A binder to this site on small ribosomal subunit protein bS6 from Gemella has to solve two chemical problems at once. It must cover a patch of methionine, leucine and aromatic side chains on the target's strands, and it must accommodate the acidic and basic residues around that patch, which are costly to remove from water without a partner. Every structure and binding outcome here is a computer prediction, not a measurement.

The target sequence: MRKYEVMFAVQPRIDEEAKKAVVDRFVNILSEGAEAVEVKDLGKKRLAYEIEDFSDAYYYVVELTSATDASTKEFDRLAKISDDIIRHMVVRLEK

The starting antibody Fv: VH: QVQLQQSGPRLVRPSQTLSLTCAISGDSISNENAVWSWIRQSPSRGLEWLGRTFPYKRPKDDYAVSVKSRITVNPDTSRNQFTLQLNSVTPEDTALYYCARDLDSFMLESPVLAYWGQGTLVTVSS VL: QSALTQPASVSGSPGQSITISCTGTSSDDVDFDYVSWYQQHPDKAPKVLLYENNKRPSGVSSRFSGSKSGNTASLTISGLQAEDQADYHCSSLDDKHYVVFGGGTKLTVL

A model of the two together, with the target as the first chain:
């Protein structure tokens, strides 16, 4: 079993309903074939670098366990093309 | 262990282009969460951040206002390096030039120049 | 452009504590929310000592500590040692969110 920590940042000019939908969508992607899925909402944080004229973002951390990297690869693929996920990072944790 | 190794000429004539290279080991120029910078240091201006590039989604190159019209920072994925080009140099561009990589932290709220190259002293003179 | 002011020099004896200040010259010219500190020995590249006011990277001695009050940040070095003799630079952001440095402080260990 592989442990992953997935971090992502949602653009800040999004209303609460749209933000919830985005977060739920990407958490569901990560949850496919996964166990022990935990989501941490870190709130709004300042960006170290301006991204597309944004100076802050809503940060989330998802921890999960999976037999494969299938859900994290699909997350990575979809996050790269999302208009709402402005940063993301997938880390495989040591055993 | 990220290491940055600089190369390039030490003497450049006024009006020419200054080109420096920063070779990366222990990381990839294509790291989506990495930020790559150039900084220079002179007695008259001290440390001066020049600009940065980063390859992550919607990449944006940030250049200091003082050099924005003349500077380009380019990644080179095939050689795992990045370069500085500074056009139309004058003697005021004489300085010790450094490349750097930011600290590895997704959660940072301010830039931190954590890994530095060894420095290249460039003299701009006739 | 840079609007960060540091004393040109400070000195201390081994074992003492010393403090180096970094002051934003105007809140409109500097975003002073987060300050970083860099140590630079002669003929060497700068090395980060502190970031985000008081956070230490792995491997940096706890003798280095930071604080910030209003528009002034401070680097404190306790238990001063001969190898602490170096230049010290503060850094923050300008009003366009670009990196700026202070003029540097030369620390002499007597």
């Amino acid at each position: 079993m592989r442990k992953y920590e997935v971090m992502f940042a949602v653009q800040p000019r999004i209303d609460e309903e749209a933000k919830k939908a985005v977060v739920d969508r990407f958490v569901n992607i990560l949850s496919e074939g996964a166990e022990a899925v935990e989501v941490k909402d870190l709130g709004k944080k300042r960006l170290a670098y301006e991204i597309e004229d944004f100076s802050d973002a809503y940060y989330y951390v998802v921890e999960l366990t999976s037999a494969t990297d299938a859900s994290t690869k699909e997350f990575d693929r979809l996050a790269k093309i999302s208009d709402d996920i402005i940063r993301h990072m997938v880390v495989r944790l040591e055993k | 262990q990220v290491q940055l190794q600089q190369s390039g000429p030490r003497l450049v004539r006024p009006s020419q282009t200054l080109s420096l290279t920063c070779a990366i080991s222990g990381d990839s120029i294509s790291n989506e969460n990495a930020v790559w910078s150039w900084i220079r240091q002179s007695p008259s201006r001290g440390l001066e951040w020049l600009g940065r590039t980063f390859p992550y989604k919607r990449p944006k190159d940030d250049y200091a206002v003082s050099v924005k019209s003349r500077i380009t920072v380019n990644p080179d994925t095939s050689r795992n390096q990045f370069t500085l080009q500074l056009n139309s140099v004058t003697p005021e561009d004489t300085a010790l030039y450094y490349c750097a990589r930011d600290l590895d932290s997704f959660m940072l709220e301010s830039p931190v120049l954590a890994y530095w190259g060894q420095g290249t002293l460039v003299t701009v003179s006739s | 452009q840079s609007a960060l002011t540091q004393p040109a020099s400070v000195s201390g004896s081994p074992g003492q504590s010393i403090t180096i200040s970094c002051t934003g010259t105007s809140s409109d010219d500097v975003d002073f929310d987060y300050v970083s500190w860099y140590q630079q020995h002669p003929d060497k590249a700068p090395k980060v000592l502190l970031y985000e006011n008081n956070k230490r990277p792995s491997g940096v001695s706890s003798r280095f500590s930071g604080s910030k009050s209003g528009n002034t940040a401070s680097l404190t070095i306790s238990g001063l040692q001969a190898e602490d003799q170096a230049d010290y630079h503060c850094s923050s952001l300008d009003d366009k969110h670009y990196v700026v440095f202070g003029g540097g402080t030369k620390l002499t260990v007597l």

Numbering runs sequentially along each chain. Binder residues carry the label VH or VL, and unlabelled residues belong to the target. At the start, VH Phe106 and VH Met107 in CDR-H3 cover the nonpolar patch, basic side chains in CDR-H2 meet Glu50 and Glu52, and acidic ones in CDR-L1 meet Arg46. Each mutant is compared with the parent sequence, meaning the best design so far.

VH Arg58→Asp + VH Lys60→Tyr is predicted to bind worse. The original residues form salt bridges with Glu52 and Glu50, respectively. The aspartate finds no lasting partner, while the tyrosine makes a hydrogen bond to the Glu50 backbone. That bond probably cannot repay the loss of two positive charges beside an acidic loop.

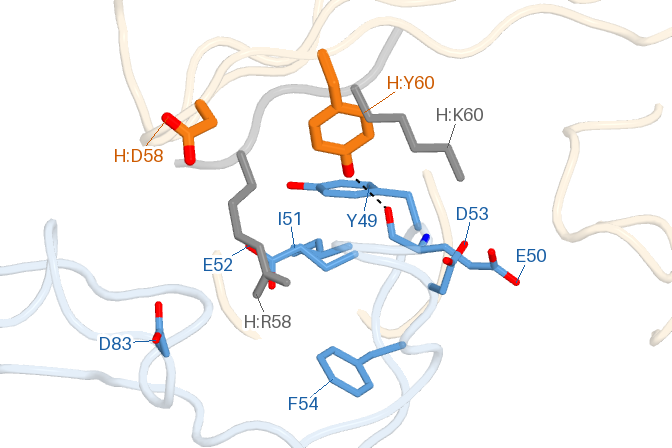
VH Arg58→Asp + VH Lys60→Tyr near Glu50 and Glu52, with old side chains in gray, new ones in orange and target residues in blue. Here and below, any dashes link polar atoms that lie close in one sampled model; the discussion ignores those that don't recur across predictions.

With VH Tyr56→Asp + VH Phe106→Trp, the antibody is predicted to bind far worse. In the parent, the tyrosine hydrogen-bonds to His88, and the phenylalanine nestles among Met7, Phe8, Tyr59, Arg87, His88 and Met89. The mutant cannot be placed reliably on the target. Tryptophan may be too large for that space, though the aspartate could equally be responsible.

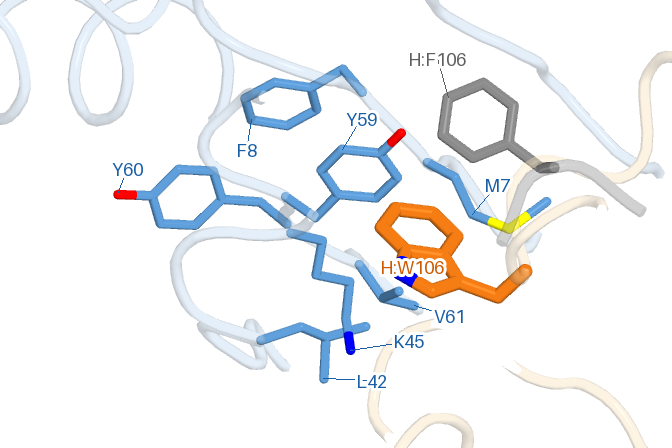
VH Phe106→Trp with Met7, Phe8 and Tyr59.

The mutant VH Asp102→Arg + VL Leu93→Ile is predicted to bind much worse. The aspartate lies against Tyr49 and hydrogen-bonds to it, whereas the leucine only grazes Arg46. No dependable complex emerges. A longer side chain of opposite charge seems the likelier disruption, but the two mutations are not separated.

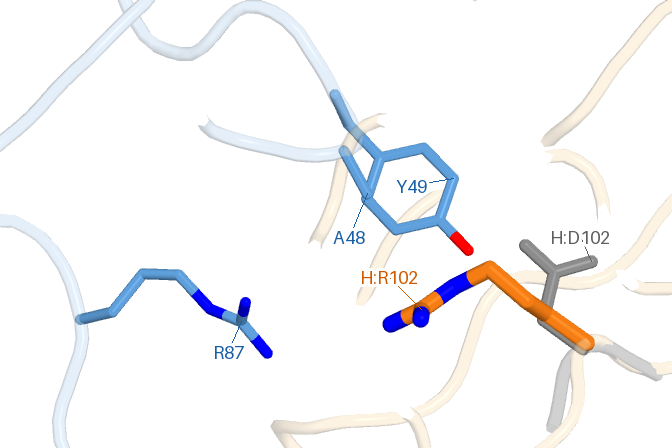
VH Asp102→Arg, overlaid on the parent's pose, near Ala48, Tyr49 and Arg87.

For VH Lys57→Ala + VH Arg58→Asp + VH Leu108→Arg, predicted binding is far worse. The lysine donates hydrogen bonds to the backbone of Ala79, Ser82 and Ile85, which an alanine side chain cannot do. The mutant also gives up the arginine paired with Glu52 and puts a positive charge near Arg46. Any of these could hurt, and its bound arrangement is too uncertain to say which.

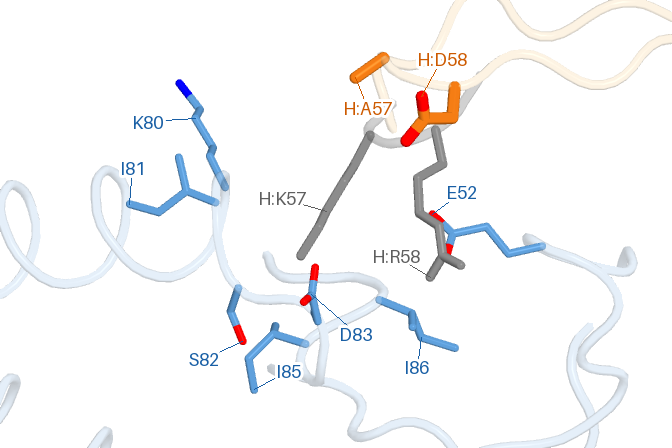
VH Lys57→Ala + VH Arg58→Asp with Glu52, Lys80, Ser82 and Ile85.

VH Asn33→Phe + VH Ser110→Trp gives an antibody predicted to bind much worse. The asparagine rests on Met89, and the serine just reaches Ala48. Replacing two small polar groups with rings may crowd the interface, although there is no trustworthy model of the complex to confirm it.

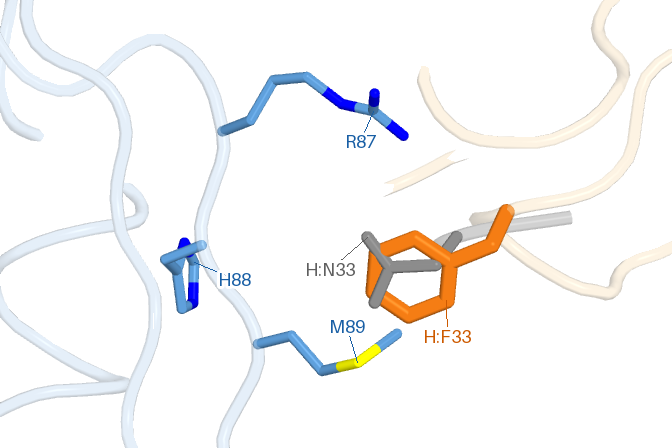
VH Asn33→Phe beside Arg87, His88 and Met89.

VH Met107→Phe + VL Asp31→Tyr + VL Leu93→Gln is predicted to bind better and becomes the parent sequence. The phenylalanine keeps the methionine's contacts with Met7, Leu42, Lys45 and Tyr59 and adds Val61, suggesting that a rigid ring fills the patch more fully. At Arg46, tyrosine packing replaces a salt bridge, and the glutamine supplies a hydrogen bond. VL His97 gains contacts along Leu47, Ala48 and Tyr49, while Arg46 loses its salt bridge to VL Asp33, its packing with VL Tyr34 and a backbone hydrogen bond with VH Glu109. The credit belongs to the three mutations jointly.

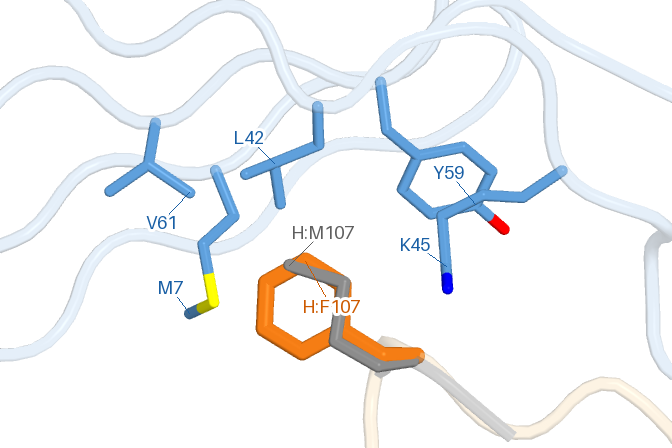
VH Met107→Phe among Met7, Leu42, Lys45, Tyr59 and Val61.

With VH Tyr56→His + VH Asp102→Asn, the antibody is predicted to bind better, and both mutations are carried forward. In this mutant's parent, the tyrosine lies against Ile86 and Arg87 and hydrogen-bonds to the Arg87 backbone. The smaller histidine instead touches Ile51 and bonds to the Ile86 backbone, and the salt bridge from VL Asp33 to Arg46 returns. By now VH Asp102 has no stable target contact, nor does the asparagine, so contacts do not reveal whether removing that charge helps.

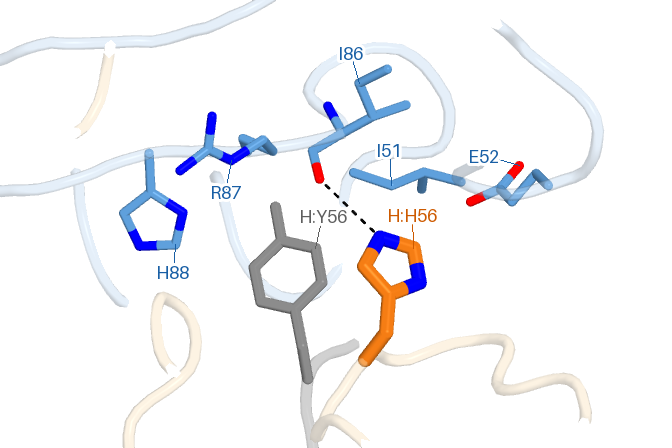
VH Tyr56→His with Ile51, Ile86 and Arg87.

The mutant VH Glu32→Thr + VL Tyr34→Ala is predicted to bind worse than this new parent. The glutamate leans on Lys80, whereas threonine only brushes Tyr49. Losing an acid beside a lysine is a plausible cost. The tyrosine has no persistent target contact, so any contribution from it is probably indirect.

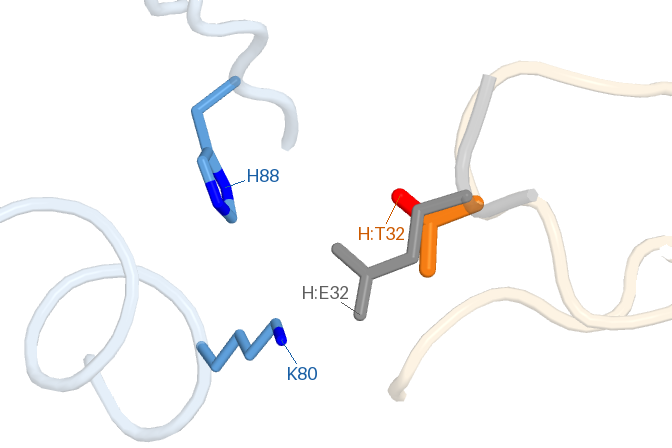
VH Glu32→Thr with Lys80 and His88.

After VL Tyr31→Phe + VL Gln93→Leu, predicted binding is much worse. Both parent residues press against Arg46, but the phenylalanine hardly reaches it and the leucine merely skims Ala48. A new hydrogen bond from VH Glu32 to His88 does not compensate. The hydroxyl and amide probably suit the surroundings of a charged arginine better than plain hydrocarbon does.

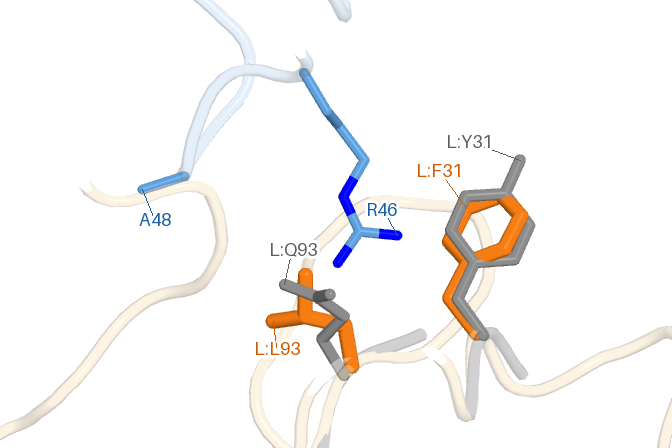
VL Tyr31→Phe + VL Gln93→Leu near Arg46 and Ala48.

VH Glu32→Thr + VH Leu108→Ala + VL Tyr34→Ala is predicted to bind far worse. The same combination without VH Leu108→Ala costs less, which points to the leucine. Both leucine and alanine touch Arg46, Leu47 and Ala48 only lightly, yet here VH Phe107 loses Lys45 and VL Tyr31 loses Arg46. The leucine may therefore hold neighbouring binder residues in position.

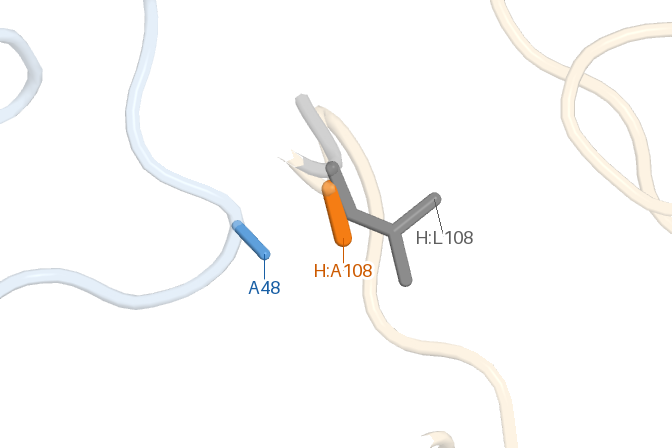
VH Leu108→Ala beside Ala48.

Combining VH Glu32→Gly + VH Leu108→Gly + VL Tyr31→Phe yields a mutant predicted to bind far worse, with no reliable placement on the target. It lacks the side chain that meets Lys80 and the hydroxyl of the ring that meets Arg46. Two glycines may also loosen their loops, making them more costly to order on binding.

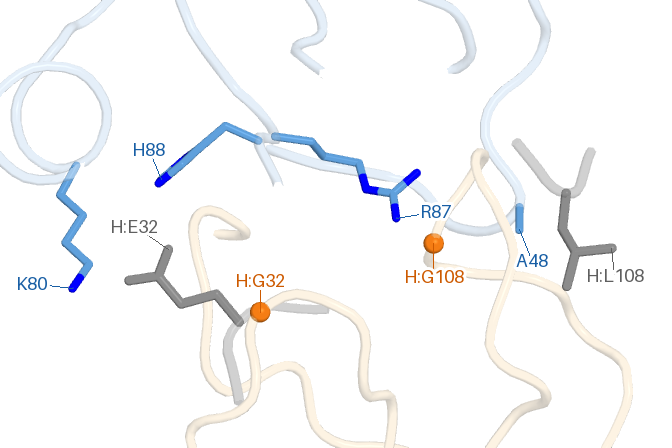
VH Glu32→Gly + VH Leu108→Gly, overlaid on the parent's pose, with Ala48, Lys80 and His88.

For VH Phe54→Tyr + VH Leu108→Ile + VH Ser110→Asp, the prediction is much worse binding. The tyrosine stays against Tyr49 and adds a hydrogen bond to the Glu50 backbone. However, isoleucine retains only the leucine's faint contact with Ala48, the aspartate gains no partner, and VH Phe107 again loses Lys45. Altered branching or the new charge may distort CDR-H3 enough to outweigh the added bond.

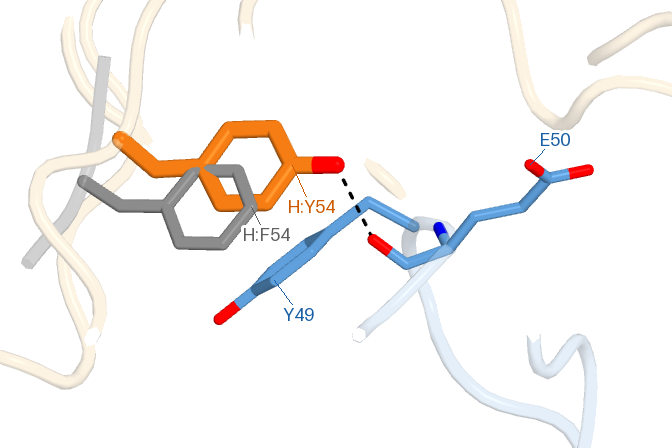
VH Phe54→Tyr next to Tyr49 and Glu50.

VH Glu32→Tyr + VH Asn33→Trp + VH Ser110→Met is predicted to bind worse. The tyrosine covers His88 as well as Lys80. The tryptophan preserves the asparagine's contacts with Met89 and the His88 backbone, but trades a hydrogen bond to Arg87 for packing. The methionine remains marginal, and VL Asp33 loses its salt bridge. Extra aromatic surface apparently does not repay the polar interactions given up.

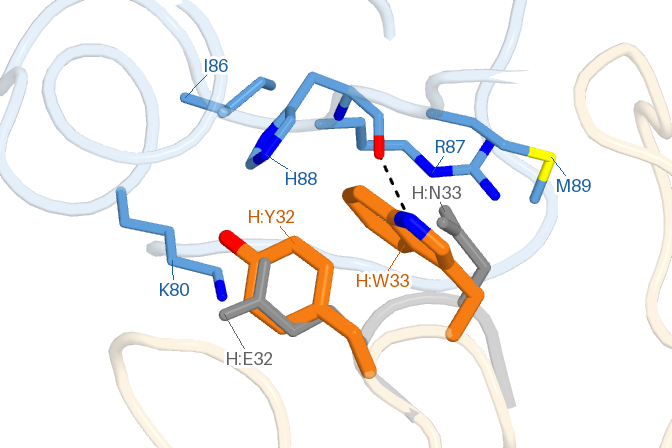
VH Glu32→Tyr + VH Asn33→Trp with Lys80, Arg87, His88 and Met89.

With VH Arg58→Gly + VL Pro57→Ala, the antibody is predicted to bind far worse. In the current parent the arginine bridges both Glu52 and Asp83, and glycine reaches neither. VH Lys57 gains a hydrogen bond to the Lys80 backbone, evidently too little in exchange. Since neither proline nor alanine engages the target, the missing salt bridges are the likelier cause.

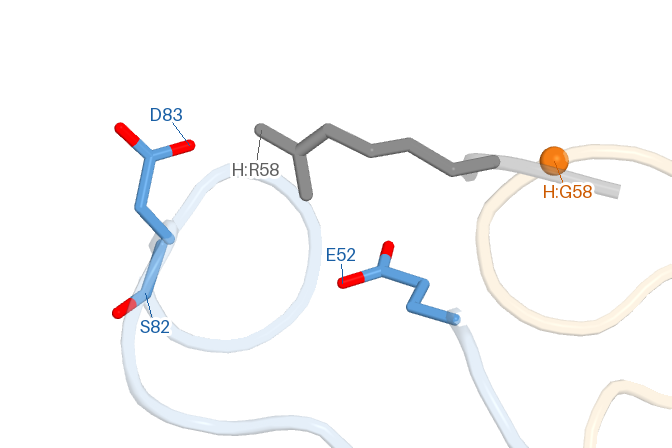
VH Arg58→Gly near Glu52, Ser82 and Asp83.

The mutant VL Gln93→Ser + VL Asp95→Ile is predicted to bind much worse. Serine may be too short to lie against Arg46 as the glutamine does, while isoleucine puts hydrocarbon at a polar edge near Glu50. Both explanations are tentative, because no convincing bound structure is obtained.

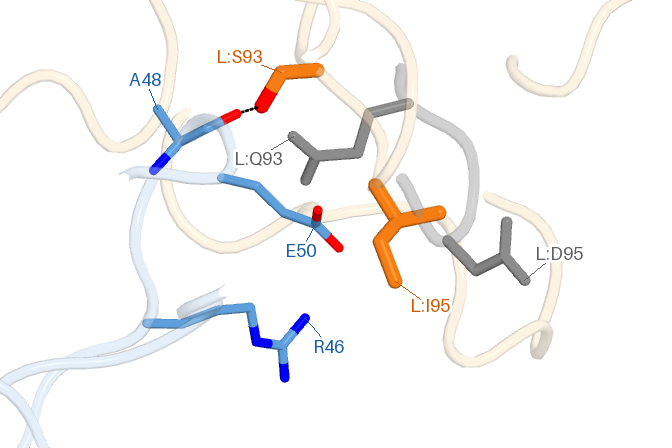
VL Gln93→Ser + VL Asp95→Ile with Arg46, Ala48 and Glu50.

The best design overall carries VH Tyr56→His + VH Asp102→Asn + VH Met107→Phe + VL Asp31→Tyr + VL Leu93→Gln. It is predicted to bind far better than the starting antibody, with moderate confidence in the modelled interface.

Its sequence: VH: QVQLQQSGPRLVRPSQTLSLTCAISGDSISNENAVWSWIRQSPSRGLEWLGRTFPHKRPKDDYAVSVKSRITVNPDTSRNQFTLQLNSVTPEDTALYYCARNLDSFFLESPVLAYWGQGTLVTVSS VL: QSALTQPASVSGSPGQSITISCTGTSSDDVYFDYVSWYQQHPDKAPKVLLYENNKRPSGVSSRFSGSKSGNTASLTISGLQAEDQADYHCSSQDDKHYVVFGGGTKLTVL

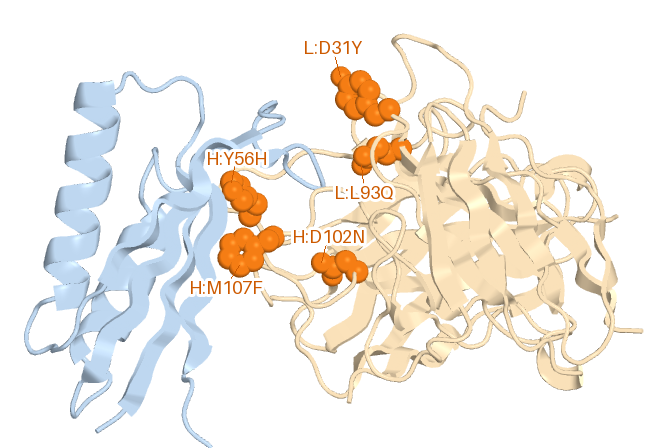
The final complex, with the target in pale blue, the binder in pale orange and side chains that differ from the start as orange spheres.

Against this target, the predictions favor an aromatic centre with a polar rim. VH Phe106 and VH Phe107 cover the patch around Met7 and Tyr59, apparently supported by VH Leu108, while VH Val35, VH Arg52 and VH Phe54 gather around Tyr49. The acidic side calls for positive charge at VH Arg58 and VH Lys60, and nearby backbone groups suit hydrogen-bonding side chains such as VH Asn33, VH His56 and VH Lys57.

The basic residues are matched by acids: VH Glu109 at Lys45, VL Asp33 at Arg46 and VH Glu32 at Lys80. Around Arg46, the favored side chains can pack while remaining polar, as VL Tyr31, VL Gln93 and VL His97 do.

The predictions disfavor removing the positive charges of CDR-H2, stripping polar groups from around Arg46, replacing VH Leu108, and adding bulk at VH Asn33, VH Phe106 or VH Ser110. Because the mutations come in groups, these preferences are firmer for the combinations than for any one position.